# Antibody Fv variants against a Pseudomonas DUF3717 domain-containing protein

Target sequence: MTATVTVSIISRADLQDALVRCCDQHPASGNGHCLHPDAALMADLFGLMLHFRKDSTATADINPAIIAAFERWNKAE

Starting Fv: VH: QVQLVQSGAEVKKPGASVKVSCKASGYTFADYFIHWVRQAPGQGLEWMGYIFPKPMNTKYNEKFRGKATMTSDTSASTAYMELSSLRSDDTAVYYCARFSVDDVGMDYWGQGTTVTVSS VL: DIVMTQSPSTLSASVGDRVTITCKASQDIDDDLAWYQQKPGKAPKLLISDASTLQSGVPSRFSGSGSGTEFTLTISSLQPDDFATYFCQQNYPLPTTFGQGTKLEIK

A model of the two together, with the target as the first chain:
């Protein structure tokens, strides 16, 4: 079984967890302003979702780089 | 009680930079967005951008990209905005404001920092 | 960018008057509209969010209504403390934008 699951919806909770995992492995530097590239991509979407009270968002209109960063860090464990 | 206290007035020459501080108290700094809004003399309000402290992320009004740089220091509960390459039309009062997601608005504002750019 | 247009630009009124300020959005913004009051030399103060939700501590004589593209702020019985400039703000999408302001003056 080798199928890759491509997410169609990103929840804010799952995005936050992925962001935390990335930041735990790759801590921010420069007084918090230099994030790992994947963390920066995810934080951009997370900030918008938080600001506008979006619990989830469809991936169809999201920058594919953000989706790829999320999928790299989205693990259910 | 929520309070935002901004740094004092600045007089600058064209081409200089200025960094305005906004010290927050009375709430958990890292839980709220800080917005920056300017008001030129006799004019209305213009949104410059926001910062969320942790994880740090920012959005800028495209008009101010390259002009404004927003940062924060969570340990000091302070937000900063630096304006570079100042011109006379950057003369304005600059406000920081806390954005409440629950109230959907800028519910607490700093007192404003007047930046005057003159030759 | 969404343009927010307020009318009137200046309003002269007497204590006790009912006043209405209108804000028009250049496109549909649902109810993502806030109202602010600003007195000279002071920071703006949030009055109303989501077009009609009154902020805690704001007098009940203030009310907001509207959705889509047209919104109103109403002061049911004007008090001396209400002479100020009023701004509407659309909250979504970014960039968030303000109306040009309505100055409410004592007649």
């Amino acid at each position: 079984m080798t199928a890759t699951v491509t997410v169609s919806i990103i929840s804010r909770a799952d995005l936050q967890d992925a962001l935390v995992r990335c930041c735990d492995q790759h801590p921010a530097s420069g007084n918090g302003h230099c994030l790992h590239p994947d963390a920066a991509l995810m934080a951009d979407l997370f900030g918008l979702m938080l600001h506008f009270r979006k619990d989830s968002t469809a991936t169809a209109d999201i920058n594919p780089a953000i989706i790829a960063a999320f999928e790299r860090w989205n693990k259910a464990e | 009680q929520v309070q935002l206290v901004q740094s004092g007035a600045e007089v600058k020459k064209p081409g200089a930079s200025v960094k305005v501080s906004c010290k927050a108290s009375g709430y958990t700094f890292a839980d709220y967005f800080i917005h920056w809004v300017r008001q030129a003399p006799g004019q209305g309000l213009e949104w410059m951008g926001y910062i969320f402290p942790k994880p740090m992320n920012t959005k800028y009004n495209e008009k101010f990209r390259g002009k404004a740089t927003m940062t924060s220091d969570t340990s000091a509960s302070t937000a900063y905005m630096e304006l570079s390459s100042l011109r006379s039309d950057d003369t304005a009062v600059y406000y920081c404001a806390r954005f409440s997601v629950d109230d959907v608005g800028m519910d607490y504002w700093g007192q404003g920092t007047t930046v005057t750019v003159s030759s | 960018d969404i343009v927010m247009t307020q009318s009137p630009s200046t309003l002269s009124a007497s204590v006790g008057d009912r006043v209405t300020i209108t804000c028009k959005a250049s496109q549909d913004i649902d109810d993502d509209l806030a109202w602010y009051q600003q007195k000279p030399g002071k920071a703006p103060k949030l009055l109303i969010s989501d077009a009609s939700t009154l902020q805690s501590g704001v007098p009940s004589r203030f009310s907001g209504s509207g959705s889509g593209t047209e919104f109103t702020l109403t002061i049911s019985s004007l008090q001396p403390d209400d002479f100020a400039t009023y701004f509407c703000q659309q909250n979504y999408p970014l960039p968030t934008t303000f109306g040009q302001g309505t100055k409410l003056e004592i007649k």

The site on this DUF3717 protein was mostly helical, running from Ala43 to Phe52, with His33 and Arg53 contributed by loops. Heavy-chain aromatics gathered around target Leu50 and His51, light-chain CDR-L3 lay against target Phe52, and target Asp44 and Arg53 formed salt bridges with the antibody. Residues are numbered sequentially along each chain, not by an antibody scheme. All structures and effects came from comparing predicted interfaces, and none was measured.

1. The first design carried light-chain Asp50→Gly, replacing a CDR-L2 aspartate that formed a salt bridge with target Arg53. The predicted call was worse, and the starting Fv remained the baseline. The variant could not be placed reliably on the target, so its contacts were unknown, but losing the charge pair was the likely cost.

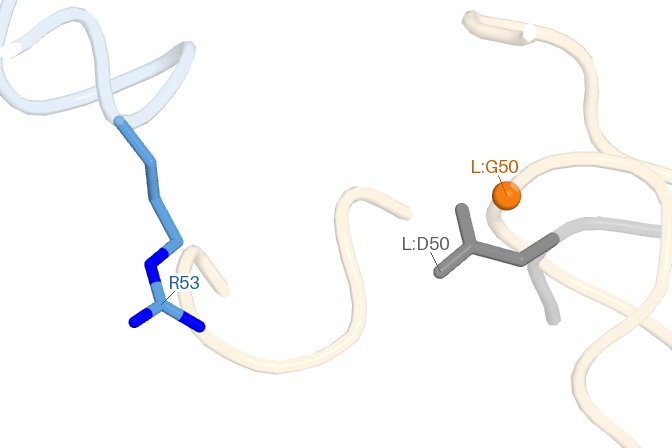
Light-chain Asp50→Gly beside target Arg53, with the old side chain gray, the new one orange and target residues blue. The close-ups each come from a single predicted structure, whose polar contacts are dashed; only those that persist from model to model count as bonds in the text.

2. Light-chain Thr96→Leu changed a CDR-L3 residue that had no consistent contact with the target. The substitution was predicted to favor binding strongly, and this design became the baseline. Leucine just reached target Phe52. A longer, nonpolar side chain probably suited the space beside that ring, although so light a contact hardly explained the size of the gain.

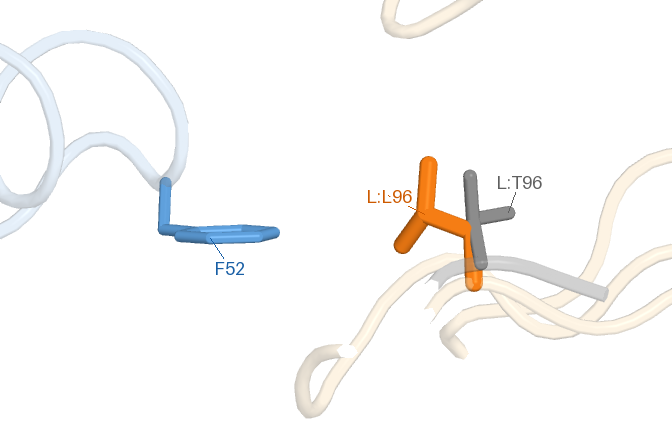
Light-chain Thr96→Leu beside target Phe52.

3. Light-chain Leu96→Val shortened the side chain that now grazed target Phe52. With valine there, modelled recognition deteriorated, and leucine stayed. Valine made no persistent contact. Like threonine, it is short and branches close to the backbone, which suggested that this position needed reach as well as nonpolar character.

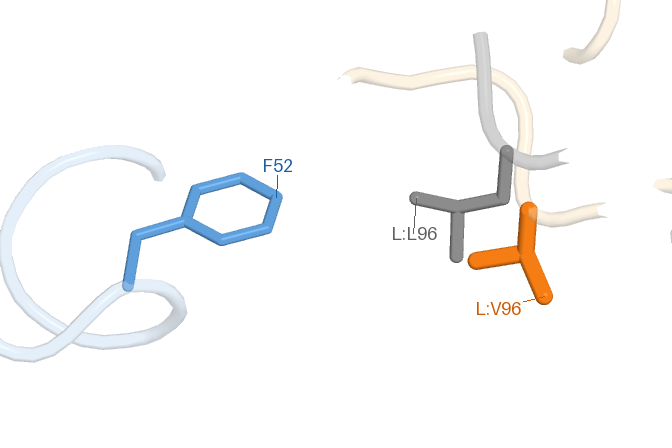
Light-chain Leu96→Val beside target Phe52.

4. Heavy-chain Phe33→Thr/light-chain Leu94→Phe altered both chains. The CDR-H1 phenylalanine had rested against target Gly47, Leu50 and His51, and the CDR-L3 leucine against target Phe52. The computed call was far worse, leaving the baseline unchanged. No dependable binding geometry emerged. Removing a ring from the helix face or crowding one in beside target Phe52 could each have hurt, and this design could not separate them.

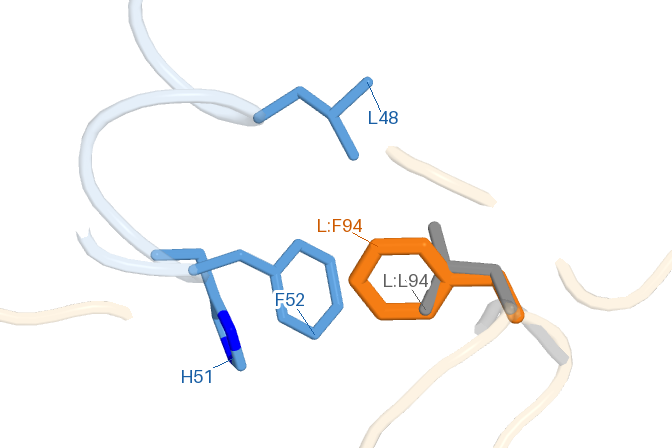
Light-chain Leu94→Phe, superimposed on the baseline pose, with target Leu48, His51 and Phe52.

5. Light-chain Leu94→Phe then came alone, again replacing the leucine against target Phe52. It strongly disfavored predicted binding and was dropped. The complex again had no trustworthy arrangement. A rigid, bulky ring probably did not fit where leucine had. Since this substitution sufficed for a large loss, the preceding design said little about heavy-chain Thr33.

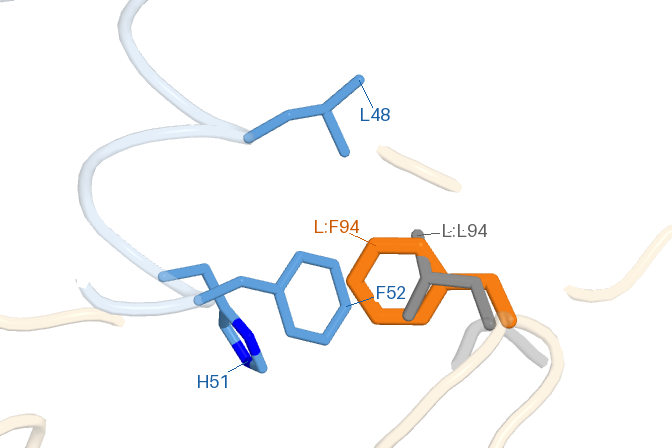
Light-chain Leu94→Phe with target Leu48, His51 and Phe52.

6. Light-chain Pro93→Glu replaced a CDR-L3 proline that made no stable contact with the target. Predicted recognition improved, and the glutamate joined light-chain Leu96 in the baseline. It only brushed target Phe52, while light-chain Tyr92 lost its packing against that ring. These contacts did not explain the gain, though releasing proline's backbone constraint may have let the loop settle differently.

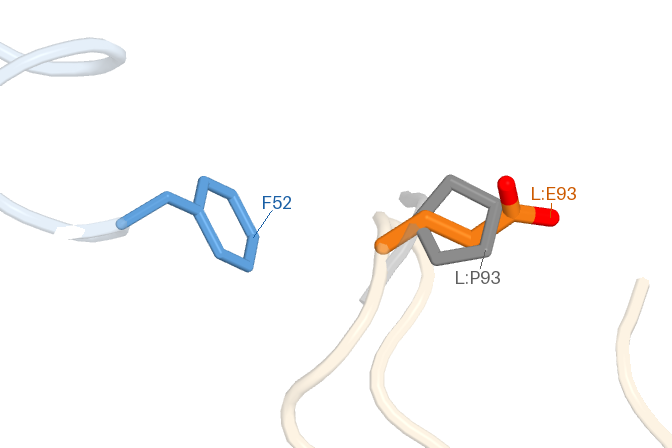
Light-chain Pro93→Glu near target Phe52.

7. Heavy-chain Phe99→Asn exchanged a CDR-H3 ring that lay against target His51 for a small amide. The prediction came out worse, so phenylalanine was kept. Asparagine scarcely reached the histidine, and heavy-chain His35 lost its hydrogen bond to it. Heavy-chain Asn57 also lost a hydrogen bond to the target Ala43 backbone, and heavy-chain Val101 its packing with target Arg53. The ring seemed to steady the interface beyond its own contact.

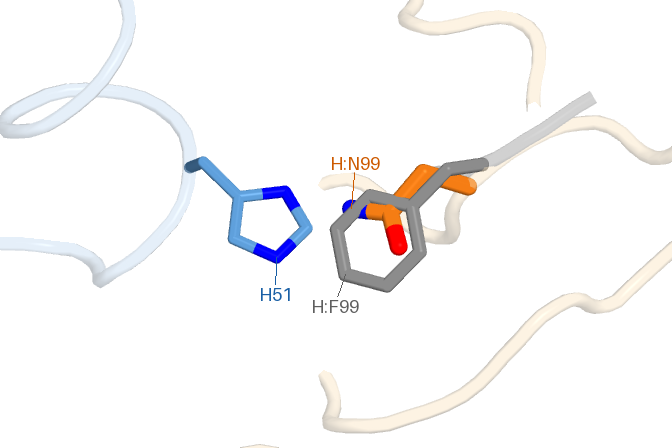
Heavy-chain Phe99→Asn beside target His51.

8. Heavy-chain Met56→Gly/Asn57→Leu changed adjacent CDR-H2 residues. The methionine had leaned on target His33, while the asparagine sat against target Ala43 and hydrogen-bonded to its backbone. Together the substitutions heavily disfavored modelled binding, and neither was retained. Glycine made no lasting contact, leucine kept only the packing, and heavy-chain Pro55 came away from target Leu19 and Ala43. The loop had probably loosened, though the blame could not be apportioned.

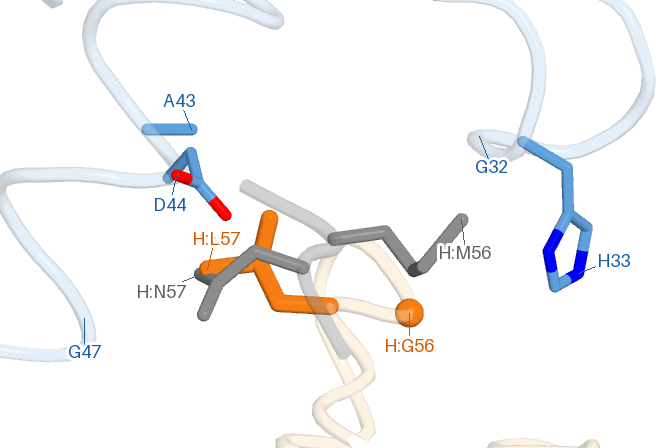
Heavy-chain Met56→Gly/Asn57→Leu with target Gly32, His33, Ala43, Asp44 and Gly47.

9. Heavy-chain Phe33→Thr/Met56→Thr replaced both the ring spanning target Gly47, Leu50 and His51 and the methionine on target His33. Computed recognition deteriorated sharply, and the baseline stood. The antibody's placement was too uncertain to read contacts from. Threonine was plausibly too short to stand in for either side chain, but neither substitution was isolated.

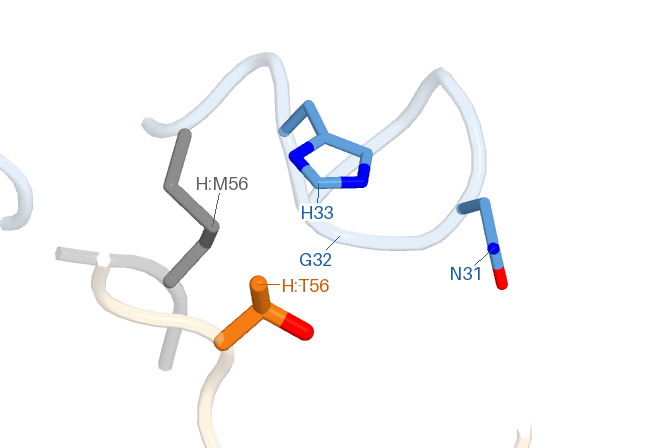
Heavy-chain Met56→Thr with target Asn31, Gly32 and His33.

10. Heavy-chain Met56→Gln put a polar side chain of similar length in place of the one against target His33. The predicted call was worse, and methionine stayed. Glutamine made only glancing contacts with target His33, Leu35 and Ala43. Length was apparently not enough, as a well-hydrated amide would settle onto this patch less readily than a nonpolar thioether.

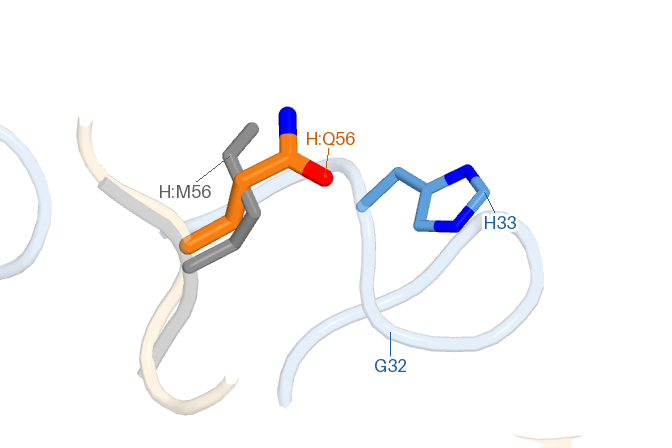
Heavy-chain Met56→Gln with target Gly32 and His33.

11. Heavy-chain Met56→Gly/Asn57→Val again changed the residues that engaged target His33 and Ala43, respectively. The pair was predicted to disfavor binding greatly and was not carried forward. Valine lay against target Ala43 without a hydrogen bond, and glycine found no regular partner. Packing was also lost between heavy-chain Pro55 and target Leu19, and between heavy-chain Thr71 and target His33, again suggesting a less securely seated loop.

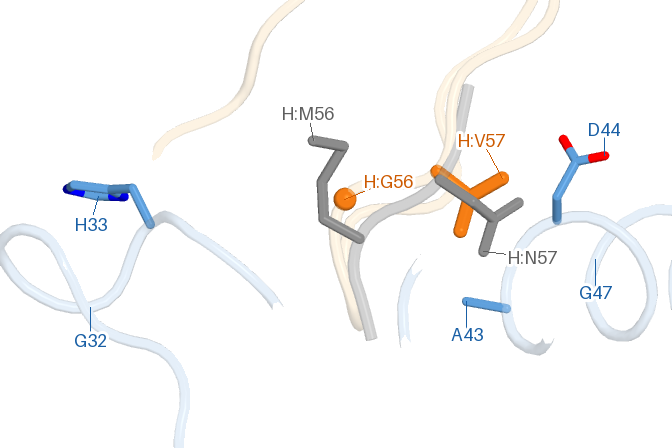
Heavy-chain Met56→Gly/Asn57→Val with target Gly32, His33, Ala43, Asp44 and Gly47.

12. Heavy-chain Tyr50→Leu replaced a CDR-H2 ring that pressed against target His51. With leucine in place, predicted recognition fell steeply, so tyrosine remained. Leucine only skimmed the histidine, while heavy-chain Pro55 and Val101 lost their packing with target Ala43 and Leu50, respectively. A new hydrogen bond from heavy-chain Lys59 to the target Asp44 backbone did not compensate. The histidine probably needed a broad aromatic surface here.

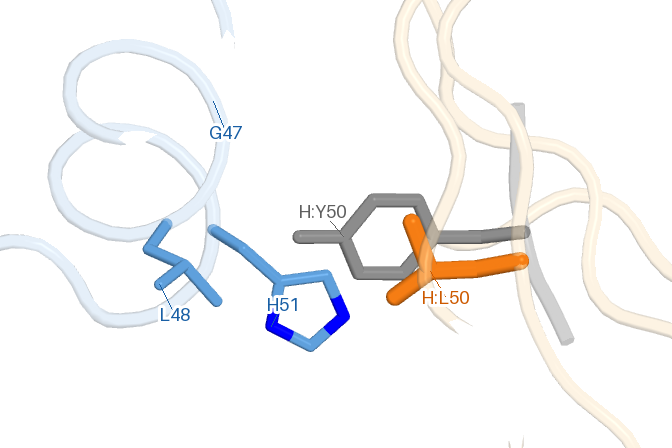
Heavy-chain Tyr50→Leu with target Gly47, Leu48 and His51.

13. Heavy-chain Asn57→Val, on its own, replaced the amide that touched target Ala43 and bonded to its backbone. The computed verdict was worse, and asparagine was kept. Valine preserved the packing, so the missing hydrogen bond was the likely cost. The loss was smaller than in design 11, implying that heavy-chain Met56→Gly had added damage there.

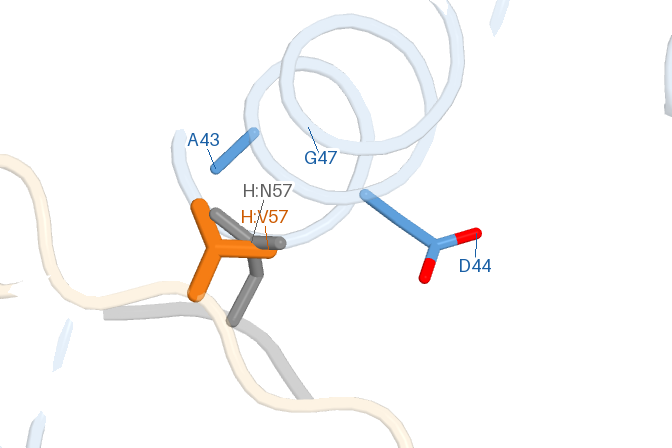
Heavy-chain Asn57→Val with target Ala43, Asp44 and Gly47.

14. Heavy-chain Pro55→Phe/Val104→Ser changed a CDR-H2 proline lying against target Leu19, Leu35 and Ala43, and a CDR-H3 valine against target Arg53. The pair favored predicted binding, and both entered the baseline. Phenylalanine nestled against target Leu19, Ala43 and Phe46, while serine hardly met target Arg53. Light-chain Leu96 gained packing with target His51, although heavy-chain Thr71 lost its packing with target His33 and heavy-chain Ser72 its backbone hydrogen bond to it. Better coverage of a hydrophobic patch was a plausible reason, but neither substitution could be credited separately.

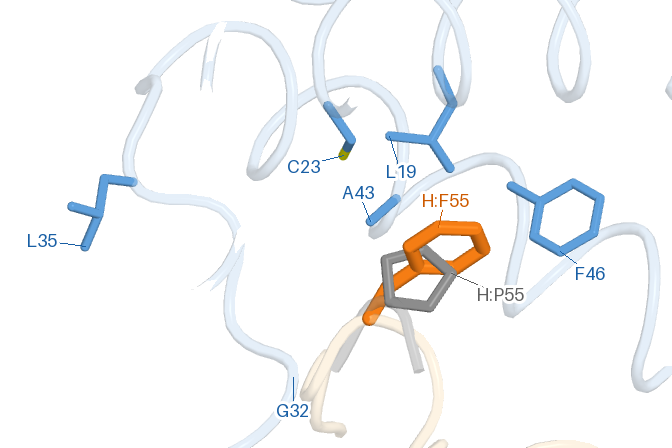
Heavy-chain Pro55→Phe with target Leu19, Cys23, Gly32, Leu35, Ala43 and Phe46.

15. Light-chain Tyr92→Phe removed the hydroxyl from a CDR-L3 ring that by now only grazed target Phe52. Predicted recognition continued essentially unaltered, and the baseline kept tyrosine. Phenylalanine made the same marginal contact, suggesting that the hydroxyl contributed little.

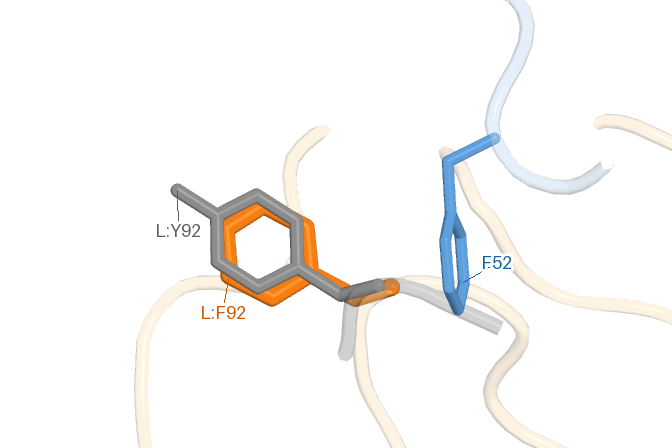
Light-chain Tyr92→Phe near target Phe52.

Design 14 ranked highest in the series, with a confidently modelled interface and far better predicted binding than the start. It carried light-chain Pro93→Glu/Thr96→Leu and heavy-chain Pro55→Phe/Val104→Ser.

Final Fv: VH: QVQLVQSGAEVKKPGASVKVSCKASGYTFADYFIHWVRQAPGQGLEWMGYIFPKFMNTKYNEKFRGKATMTSDTSASTAYMELSSLRSDDTAVYYCARFSVDDSGMDYWGQGTTVTVSS VL: DIVMTQSPSTLSASVGDRVTITCKASQDIDDDLAWYQQKPGKAPKLLISDASTLQSGVPSRFSGSGSGTEFTLTISSLQPDDFATYFCQQNYELPLTFGQGTKLEIK

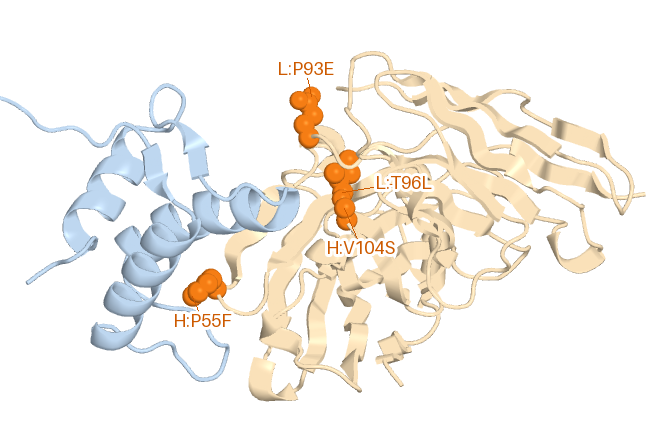
The whole final complex, with the target pale blue, the antibody pale orange and side chains that differ from the start as orange spheres.

Overall, the predictions favored an aromatic surround for target His51, with rings at heavy-chain positions 50 and 99. Heavy-chain Phe33 and the hydrogen-bonding heavy-chain His35 completed it, though neither was varied alone. Beside target Phe52, they favored leucine at light-chain positions 94 and 96, and glutamate over proline at 93, while either ring served at 92. Heavy-chain CDR-H2 did best with a long, nonpolar methionine at 56 against target His33 and an asparagine at 57 bonding to the target Ala43 backbone. Heavy-chain Phe55, facing target Leu19 and Phe46, was favored in combination with heavy-chain Ser104. Target Arg53 appeared to want an acidic partner at light-chain position 50.

The changes to avoid, on these predictions, were removing that acid, shrinking the rings around target His51, enlarging light-chain Leu94, shortening light-chain Leu96, making heavy-chain Met56 small or polar, and trading the amide of heavy-chain Asn57 for a hydrocarbon.